The target is a GIY-YIG nuclease family protein from Alphaproteobacteria.

Target sequence: MPREARKAAVNAYKDRAVEAGIYAIRCAATGETWVGGAPDLPAIRNRLWFTLRLGTNTHRTLQDAWNRHGADAFAFEIVERLDEEASGYVRDRAMREHLTRWADRLGAVRI

Starting antibody Fv, numbered sequentially along each chain: VH: QVQLVQSGAEVKKPGSSVKVSCKASGGTFSNYVIHWVRQAPGQGLEWIGRIFPPQDIPNYNQKFKGRATITADKSTSTAYMELSSLRSEDTAVYYCARGDSNVEAAFAYWGQGTLVTVSS VL: QIQLTQSPSSLSASVGDRVTITCSASSSGIRFYWYQQKPGKAPKAWIYYADMLESGVPSRFSGSGSGTDYTLTISSLQPEDFATYYCQQQKGILSTFGGGTKVEIK

This is the structural model for those sequences.
């Protein structure tokens, strides 16, 4: 690619909108539920599934359940998307508050 | 889209067994938990148990352990609930039900119900 | 196994009345739902995650609560709201239903 076209493509990727929000993971075999927040919901699903497949996920109870029951028992769901236009402190505070609420509503382990 | 179709009504004698079927269509059967719920005439809803077809692992309400057997056949997308040693108080409409997702879903899809009558 | 105590077991009210149904759980950390059932029909999912209305549920319905104490409220009762309402909890692989509340319109 021409130098200017490559630079424009890199800048467009950096400027893409990110979907911040709260997600849940459930093991249908045990009923265990984990809930977390992420600034980039598409990215966090891919990262979680990749590390779970490799056995390197840092969330011990989640990795143990995955190893025991296998990928077919697990589902990922976005339970809430936060305001796309919020950023910084406002988003981070909303994330913590909503994560606490969802952990309670779902009886879930926070991750 | 998603439909749960149950087997027809049955009349049974005390001491016998009944096996109700629940065929799923319009969605992936093996990714969803199937629940069984009953309702005696004029009474409330009572959860019997569930099965997760990929693991073939049933779990039961303590009240029904030893009498209820829940199974699944992935090749036909059909779940079964068998209740043995039937008594008159087992007369009820038996439902199968499923959530809209695997994550914390309400039972969004219900079968039409199967009336089981236990009488001599 | 978690018990759900639903109250009242039945009630009669007039069109336009505010109606409140309560459900108490024997322990917390539950996922909580409400169902509406009309005679001869299968139950319908009505409120999920304690306070979120299912699609098509009128805005006069609301849910609230957390922990062990939950409420369903109808702000202005309508004739089509005649039904029995059930609370439900799910925790792990187990579930239970409340005993139901029959709502009758005078």
């Amino acid at each position: 690619m021409p130098r200017e076209a490559r630079k424009a493509a890199v800048n467009a990727y950096k400027d893409r909108a990110v979907e911040a929000g709260i997600y849940a993971i459930r093991c249908a075999a045990t009923g265990e539920t984990w809930v977390g927040g992420a600034p980039d919901l598409p990215a966090i699903r891919n990262r979680l599934w990749f590390t779970l497949r490799l056995g390197t996920n840092t969330h011990r109870t989640l990795q143990d359940a995955w190893n025991r029951h296998g990928a077919d028992a697990f589902a990922f769901e976005i339970v809430e998307r936060l305001d796309e236009e919020a950023s910084g402190y406002v988003r981070d505070r909303a994330m913590r508050e909503h994560l606490t609420r969802w952990a309670d509503r779902l009886g879930a382990v926070r991750i | 889209q998603v439909q749960l179709v149950q087997s027809g009504a049955e009349v049974k004698k005390p001491g016998s067994s009944v096996k109700v079927s629940c065929k799923a269509s319009g969605g992936t059967f093996s990714n969803y938990v199937i629940h069984w719920v009953r309702q005696a005439p004029g009474q409330g809803l009572e959860w019997i148990g569930r099965i997760f077809p990929p693991q073939d692992i049933p779990n039961y309400n303590q009240k029904f352990k030893g009498r209820a057997t829940i199974t699944a056949d992935k090749s036909t997308s059909t779940a079964y609930m068998e209740l043995s040693s039937l008594r008159s108080e087992d007369t009820a409409v038996y439902y199968c039900a499923r959530g809209d997702s695997n994550v914390e879903a309400a039972f969004a899809y219900w079968g039409q119900g199967t009336l089981v009558t236990v009488s001599s | 196994q978690i018990q759900l105590t639903q109250s009242p077991s039945s009630l009669s009210a007039s069109v336009g009345d505010r109606v409140t149904i309560t459900c108490s759980a024997s322990s917390s950390g539950i996922r909580f739902y409400w169902y509406q059932q009309k005679p001869g029909k299968a139950p319908k999912a009505w409120i999920y995650y304690a306070d979120m209305l299912e699609s098509g549920v009128p805005s006069r319905f609301s849910g609230s609560g957390s922990g062990t104490d939950y409420t369903l409220t109808i702000s202005s009762l309508q004739p089509e709201d005649f039904a029995t309402y059930y609370c439900q909890q799910q925790k792990g692989i187990l579930s239970t239903f409340g005993g139901g509340t029959k709502v009758e319109i005078k």

All structures and binding effects described here are computed predictions, and none has been measured.

The first trial makes the heavy-chain mutation H:N102I in CDR-H3. The asparagine rests against target A75 and hydrogen-bonds through its backbone to R26 (target residues carry no prefix). The predicted direction for binding is upward, and the mutation is kept. Isoleucine preserves both contacts, and its nonpolar side chain probably suits the methyl group of A75 better than an amide does.

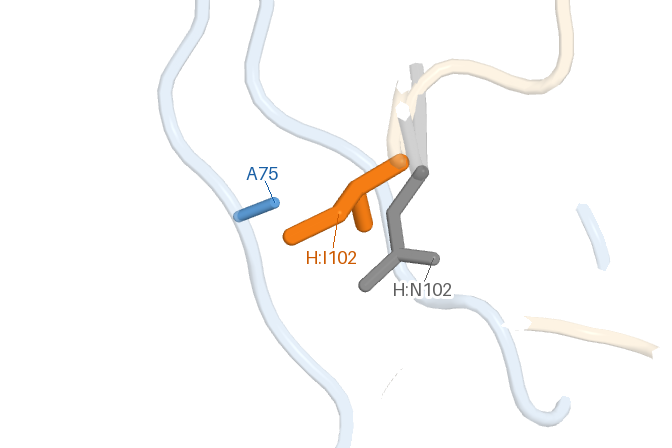
H:N102I beside target A75, with the old side chain in gray, the new one in orange and the target in blue. In every panel, a dashed line is a polar contact in that particular model; only those that persist from model to model count as bonds in the text.

Trial 2 makes H:S101A next door, where serine only grazes E77 in the best design so far. Our model suggests that the mutation has no clear effect on recognition of the target, so serine stays. Alanine grazes E77 too, and the hydroxyl seems to contribute little in this setting.

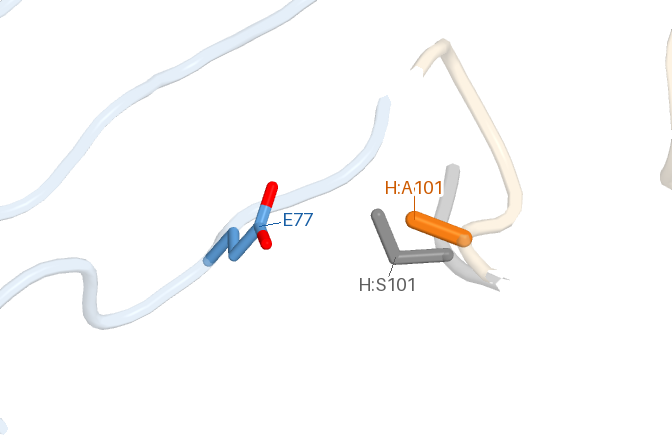
H:S101A with target E77.

Trial 3 combines H:A105D in CDR-H3 with L:G92Y and L:I93T in the light chain's CDR-L3. The alanine has no lasting contact, the glycine brushes T30 and G31, and the isoleucine lies against T30. Introduced into the best design so far, the trio produces a large predicted gain in binding and is carried forward. H:D105 forms a salt bridge with R26, L:Y92 meets E32 and makes a backbone hydrogen bond to R26, and L:T93 stays on T30. Giving R26 polar partners plausibly helps, though no single mutation can take the credit.

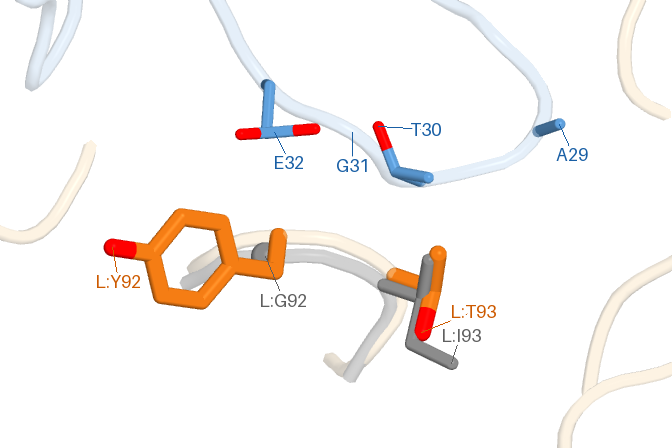
L:G92Y and L:I93T near target A29, T30, G31 and E32, with the old binder laid onto the new pose.

Trial 4 brings H:I102L, L:R31H and L:S55I. H:I102 touches R26, A28 and A75, while L:S55 in CDR-L2 has no steady partner. L:R31 in CDR-L1 lies against L106 and the like-charged R26, hydrogen-bonding to T33 and the L106 backbone. This set tends to worsen modelled binding greatly and is dropped. Leucine no longer rests on R26, and histidine trades the T33 bond for one to R26. Either change could be responsible.

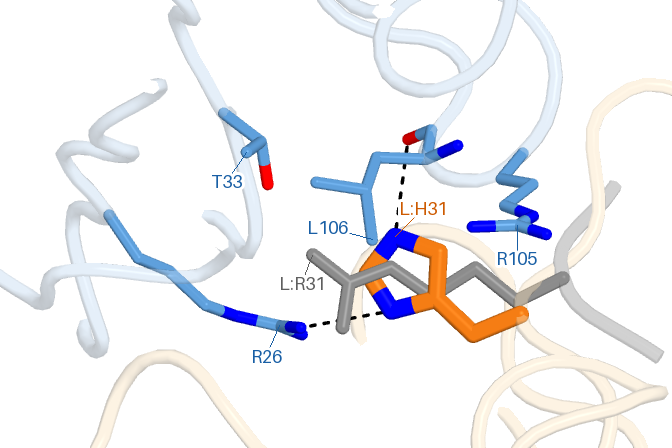
L:R31H among target R26, T33, R105 and L106.

Trial 5 makes L:R31F alone, replacing the arginine that bonds to T33 and L106. Predicted binding moves sharply downward, so arginine stays. Phenylalanine covers R26, T33 and L106 but makes neither hydrogen bond, and the antibody settles differently. Those bonds appear to be worth more than relief from the repulsion between two arginines.

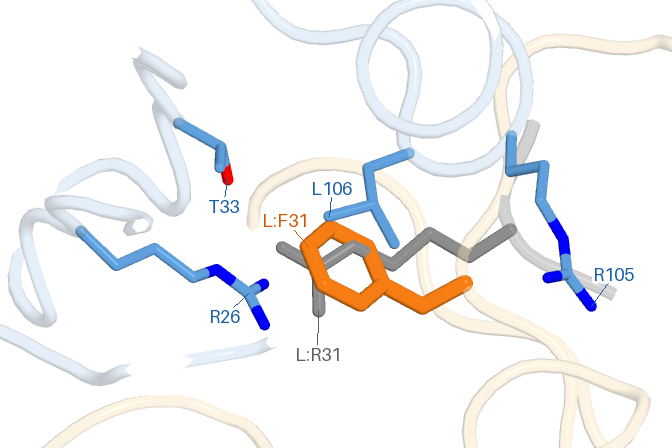
L:R31F among target R26, T33, R105 and L106.

Trial 6 joins H:R50A, L:I30N and L:Y49G. H:R50 in CDR-H2 hydrogen-bonds to the A28 backbone, L:I30 in CDR-L1 skims target D104 and R105, and L:Y49 in CDR-L2 lies across W102, R105 and L106. Our model suggests that the combination severely hinders recognition, and it is set aside. L:N30 gains a backbone bond with G107, but alanine loses A28 and glycine scarcely reaches R105. Removing two large contacting side chains probably outweighs the new bond.

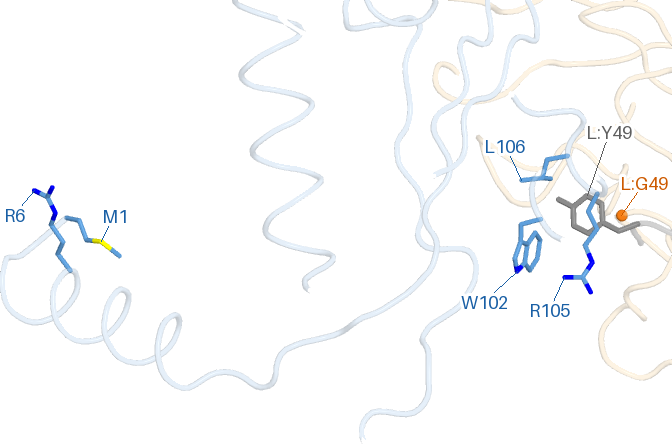
L:Y49G with target M1, R6, W102, R105 and L106.

Trial 7 is H:Q55Y in CDR-H2, where glutamine touches A29 and hydrogen-bonds to D72. Placed in the best design so far, it produces a loss in predicted binding and is not kept. Tyrosine lies against A29, D72 and A73 without the hydrogen bond. The antibody also moves, and L:D51 loses its salt bridge to R105, so accommodating the ring may cost polar contacts both nearby and farther off.

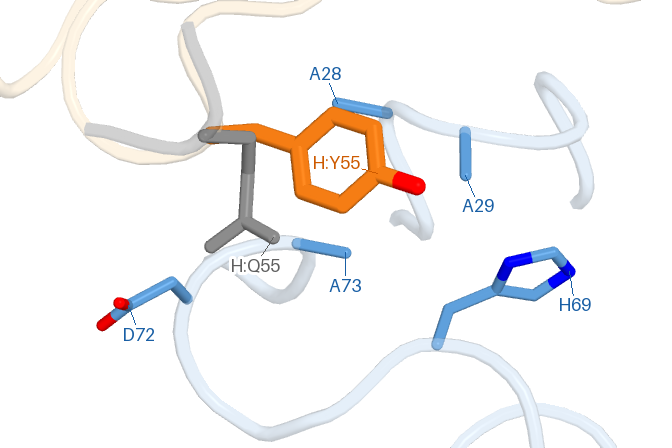
H:Q55Y near target A28, A29, H69, D72 and A73, with the old binder laid onto the new pose.

For trial 8, consider H:V33I in CDR-H1, where valine just reaches A28. It tends to improve modelled binding and is carried forward. Isoleucine only brushes R26 and A28, which hardly explains the gain. Elsewhere, H:D100 and H:E104 form salt bridges with R3, while H:D105 loses its bridge to R26. The benefit may be indirect, arising from how CDR-H3 meets the target's basic N-terminal helix.

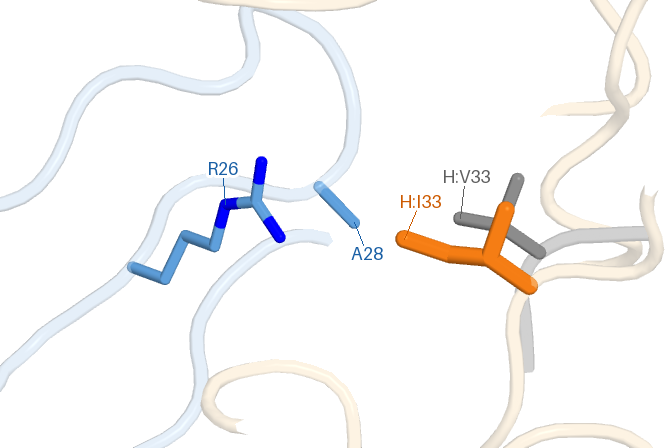
H:V33I beside target R26 and A28.

Trial 9 makes H:V103H in CDR-H3, where valine sits against E77. The direction of predicted binding is steeply downward, and valine stays. Histidine adds a hydrogen bond to E77, but H:I102 stops resting on R26 and H:D100 loses a salt bridge to K7. The ring seems to unsettle its neighbors more than its bond can repay.

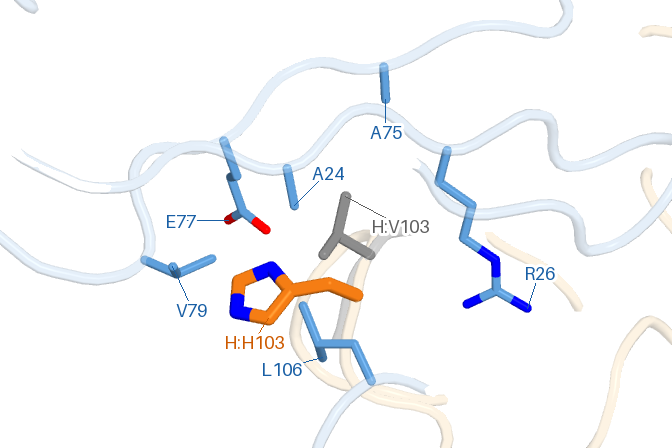
H:V103H with target residues including A24, R26, A75 and E77.

Trial 10 replaces the same valine on E77 through H:V103Y. Our model suggests that this hinders recognition, though less than histidine does, and it is rejected. Tyrosine contacts R26 and hydrogen-bonds to E77, while the bridge from H:D100 to R3 disappears. Since the larger ring does less harm, size alone cannot be the cause; disturbance of the loop's other contacts is a likelier common thread.

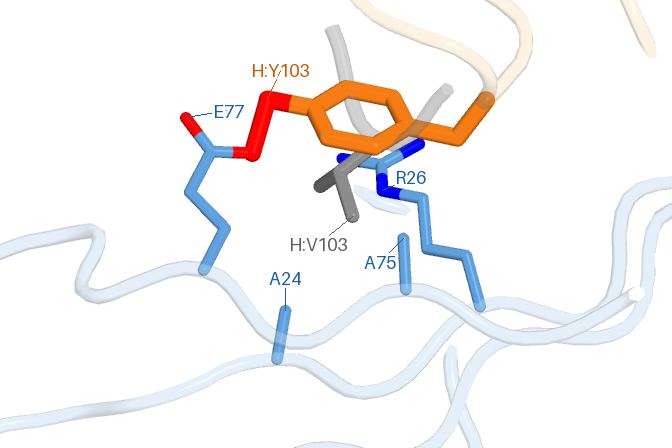
H:V103Y with target A24, R26, A75 and E77.

Trial 11 is L:L53I in CDR-L2, where the leucine's backbone hydrogen-bonds to that of R3. Introduced into the best design so far, it produces essentially no net change in predicted binding, so leucine remains. Isoleucine has no lasting target contact, and the heavy chain's salt bridges to R6 and K7 lapse. The contacts do not explain why this costs so little.

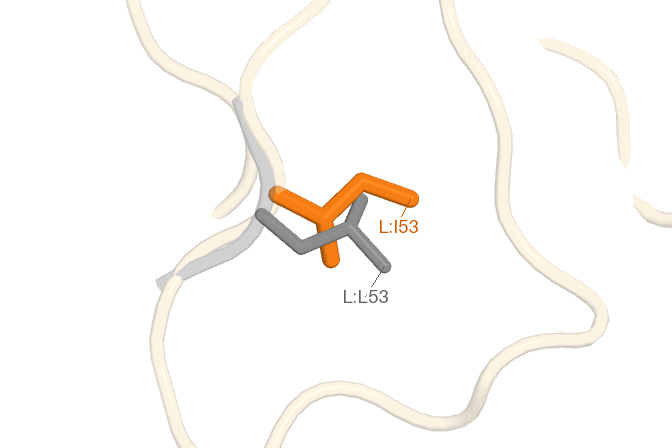
L:L53I, with no target residue close enough to be drawn.

For trial 12, consider H:I102Q, H:E104Q and L:M52A together. H:I102 touches R26, A28 and A75; H:E104 pairs with R3 and R6 while lying near the like-charged E77; and L:M52 in CDR-L2 contacts R3, R6 and R105. The set tends to worsen computed binding greatly and is discarded. The antibody repositions, H:Q102 ends up against E77, and the other two residues disengage. Lost nonpolar contact and lost charge pairing probably both matter, but their shares cannot be separated.

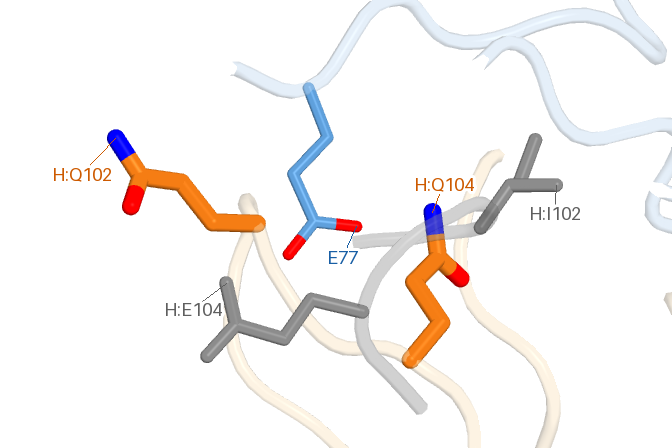
H:I102Q and H:E104Q near target E77, with the old binder laid onto the new pose.

Trial 13 makes L:Y48D, at a framework tyrosine that leans on R3. Predicted binding heads downward, and tyrosine is retained. Although aspartate could in principle pair with arginine, it finds no steady partner, and H:D100 loses its bridges to R3 and K7. The short acid probably cannot replace the broad surface that the ring offers R3.

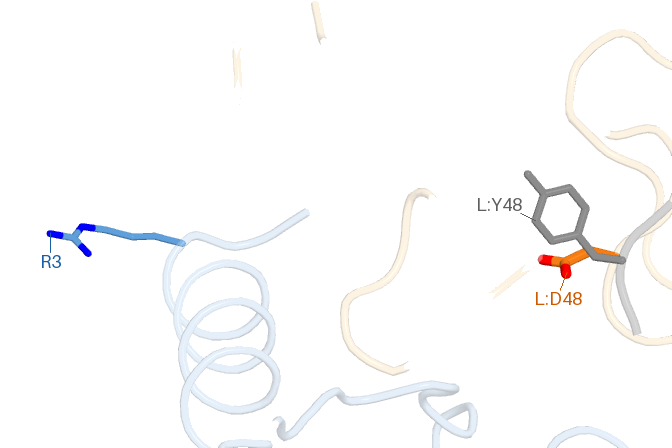
L:Y48D with target R3.

Trial 14 combines H:V103A with L:F32L in CDR-L1 and L:S95W in CDR-L3. Of the old residues, only the valine on E77 touches the target consistently. Our model suggests that these mutations hinder recognition, and none is kept. Alanine contacts R26 instead of E77 as the antibody changes position, and both light-chain sites remain out of contact. The smaller side chain may be responsible, or the other two mutations may reshape the binder from within.

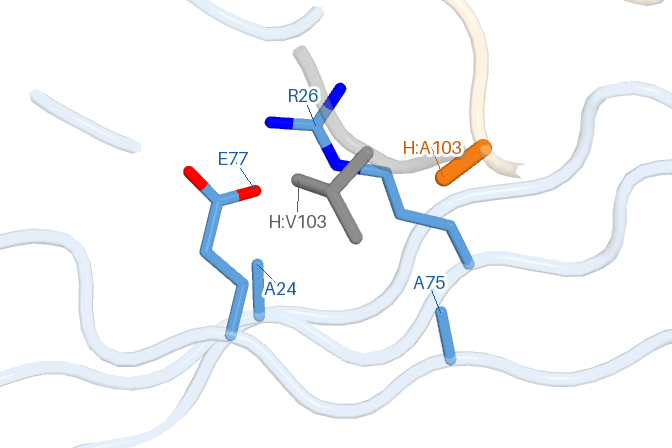
H:V103A with target A24, R26, A75 and E77.

Trial 15 brings H:I33D, H:F52Y and H:V103G. The isoleucine brushes R26 and A28, the phenylalanine in CDR-H2 rests on A28, and the valine meets E77. Added to the best design so far, they produce a large loss in predicted binding and are dropped. H:D33 gains a salt bridge to R26 and H:Y52 a hydrogen bond to the D72 backbone, but glycine leaves E77, and H:I102 loses both its bond to R26 and its contact with A28. Glycine may loosen CDR-H3, although this trial does not isolate it.

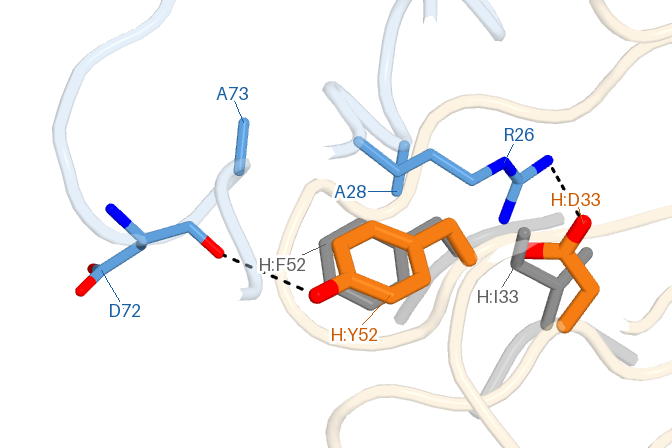
H:I33D and H:F52Y with target R26, A28, D72 and A73.

The best design overall comes from trial 8. It carries H:V33I, H:N102I, H:A105D, L:G92Y and L:I93T, has a confidently modelled interface, and is predicted to bind far better than the start.

Final sequence: VH: QVQLVQSGAEVKKPGSSVKVSCKASGGTFSNYIIHWVRQAPGQGLEWIGRIFPPQDIPNYNQKFKGRATITADKSTSTAYMELSSLRSEDTAVYYCARGDSIVEDAFAYWGQGTLVTVSS VL: QIQLTQSPSSLSASVGDRVTITCSASSSGIRFYWYQQKPGKAPKAWIYYADMLESGVPSRFSGSGSGTDYTLTISSLQPEDFATYYCQQQKYTLSTFGGGTKVEIK

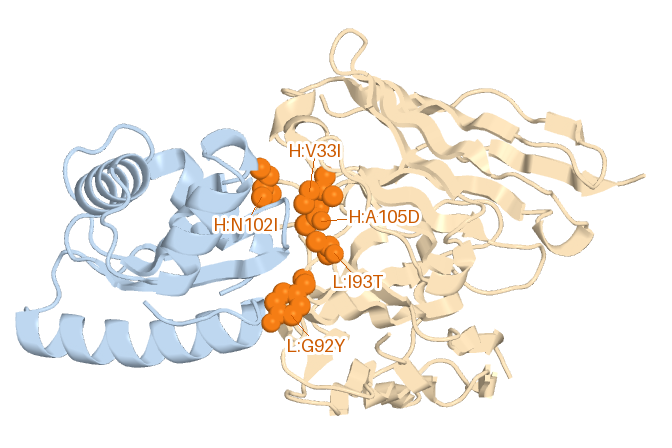
The whole final complex, with the target in pale blue, the binder in pale orange and side chains that differ from the start as orange spheres.

The predictions favor a binder that surrounds R26 and the nearby alanines with nonpolar side chains and backbone hydrogen bonds. That means isoleucine at H:102 and H:33, with valine at H:103 against E77. H:D105, L:Y92 and L:T93 are favored as a group, although the H:D105 salt bridge is absent from the final complex. Long hydrogen-bonding side chains are preferred at L:31, where arginine reaches T33 and L106, and at H:55, where glutamine reaches D72.

Along the target's helices, the favored design offers acids to basic residues: H:D100, H:E104 and L:E54 to the patch of R3, R6 and K7, and L:D51 to R105. It also keeps the ring of L:Y48 against R3. Broad side chains at L:49 and L:52 and arginine at H:50 look worth preserving, though that evidence comes from combined mutations.

The predictions argue against the rings tried at L:31, H:55 and H:103, and against shortening side chains that already lie on the target. They also discourage adding a hydrogen bond or salt bridge at the expense of the contacts around H:I102.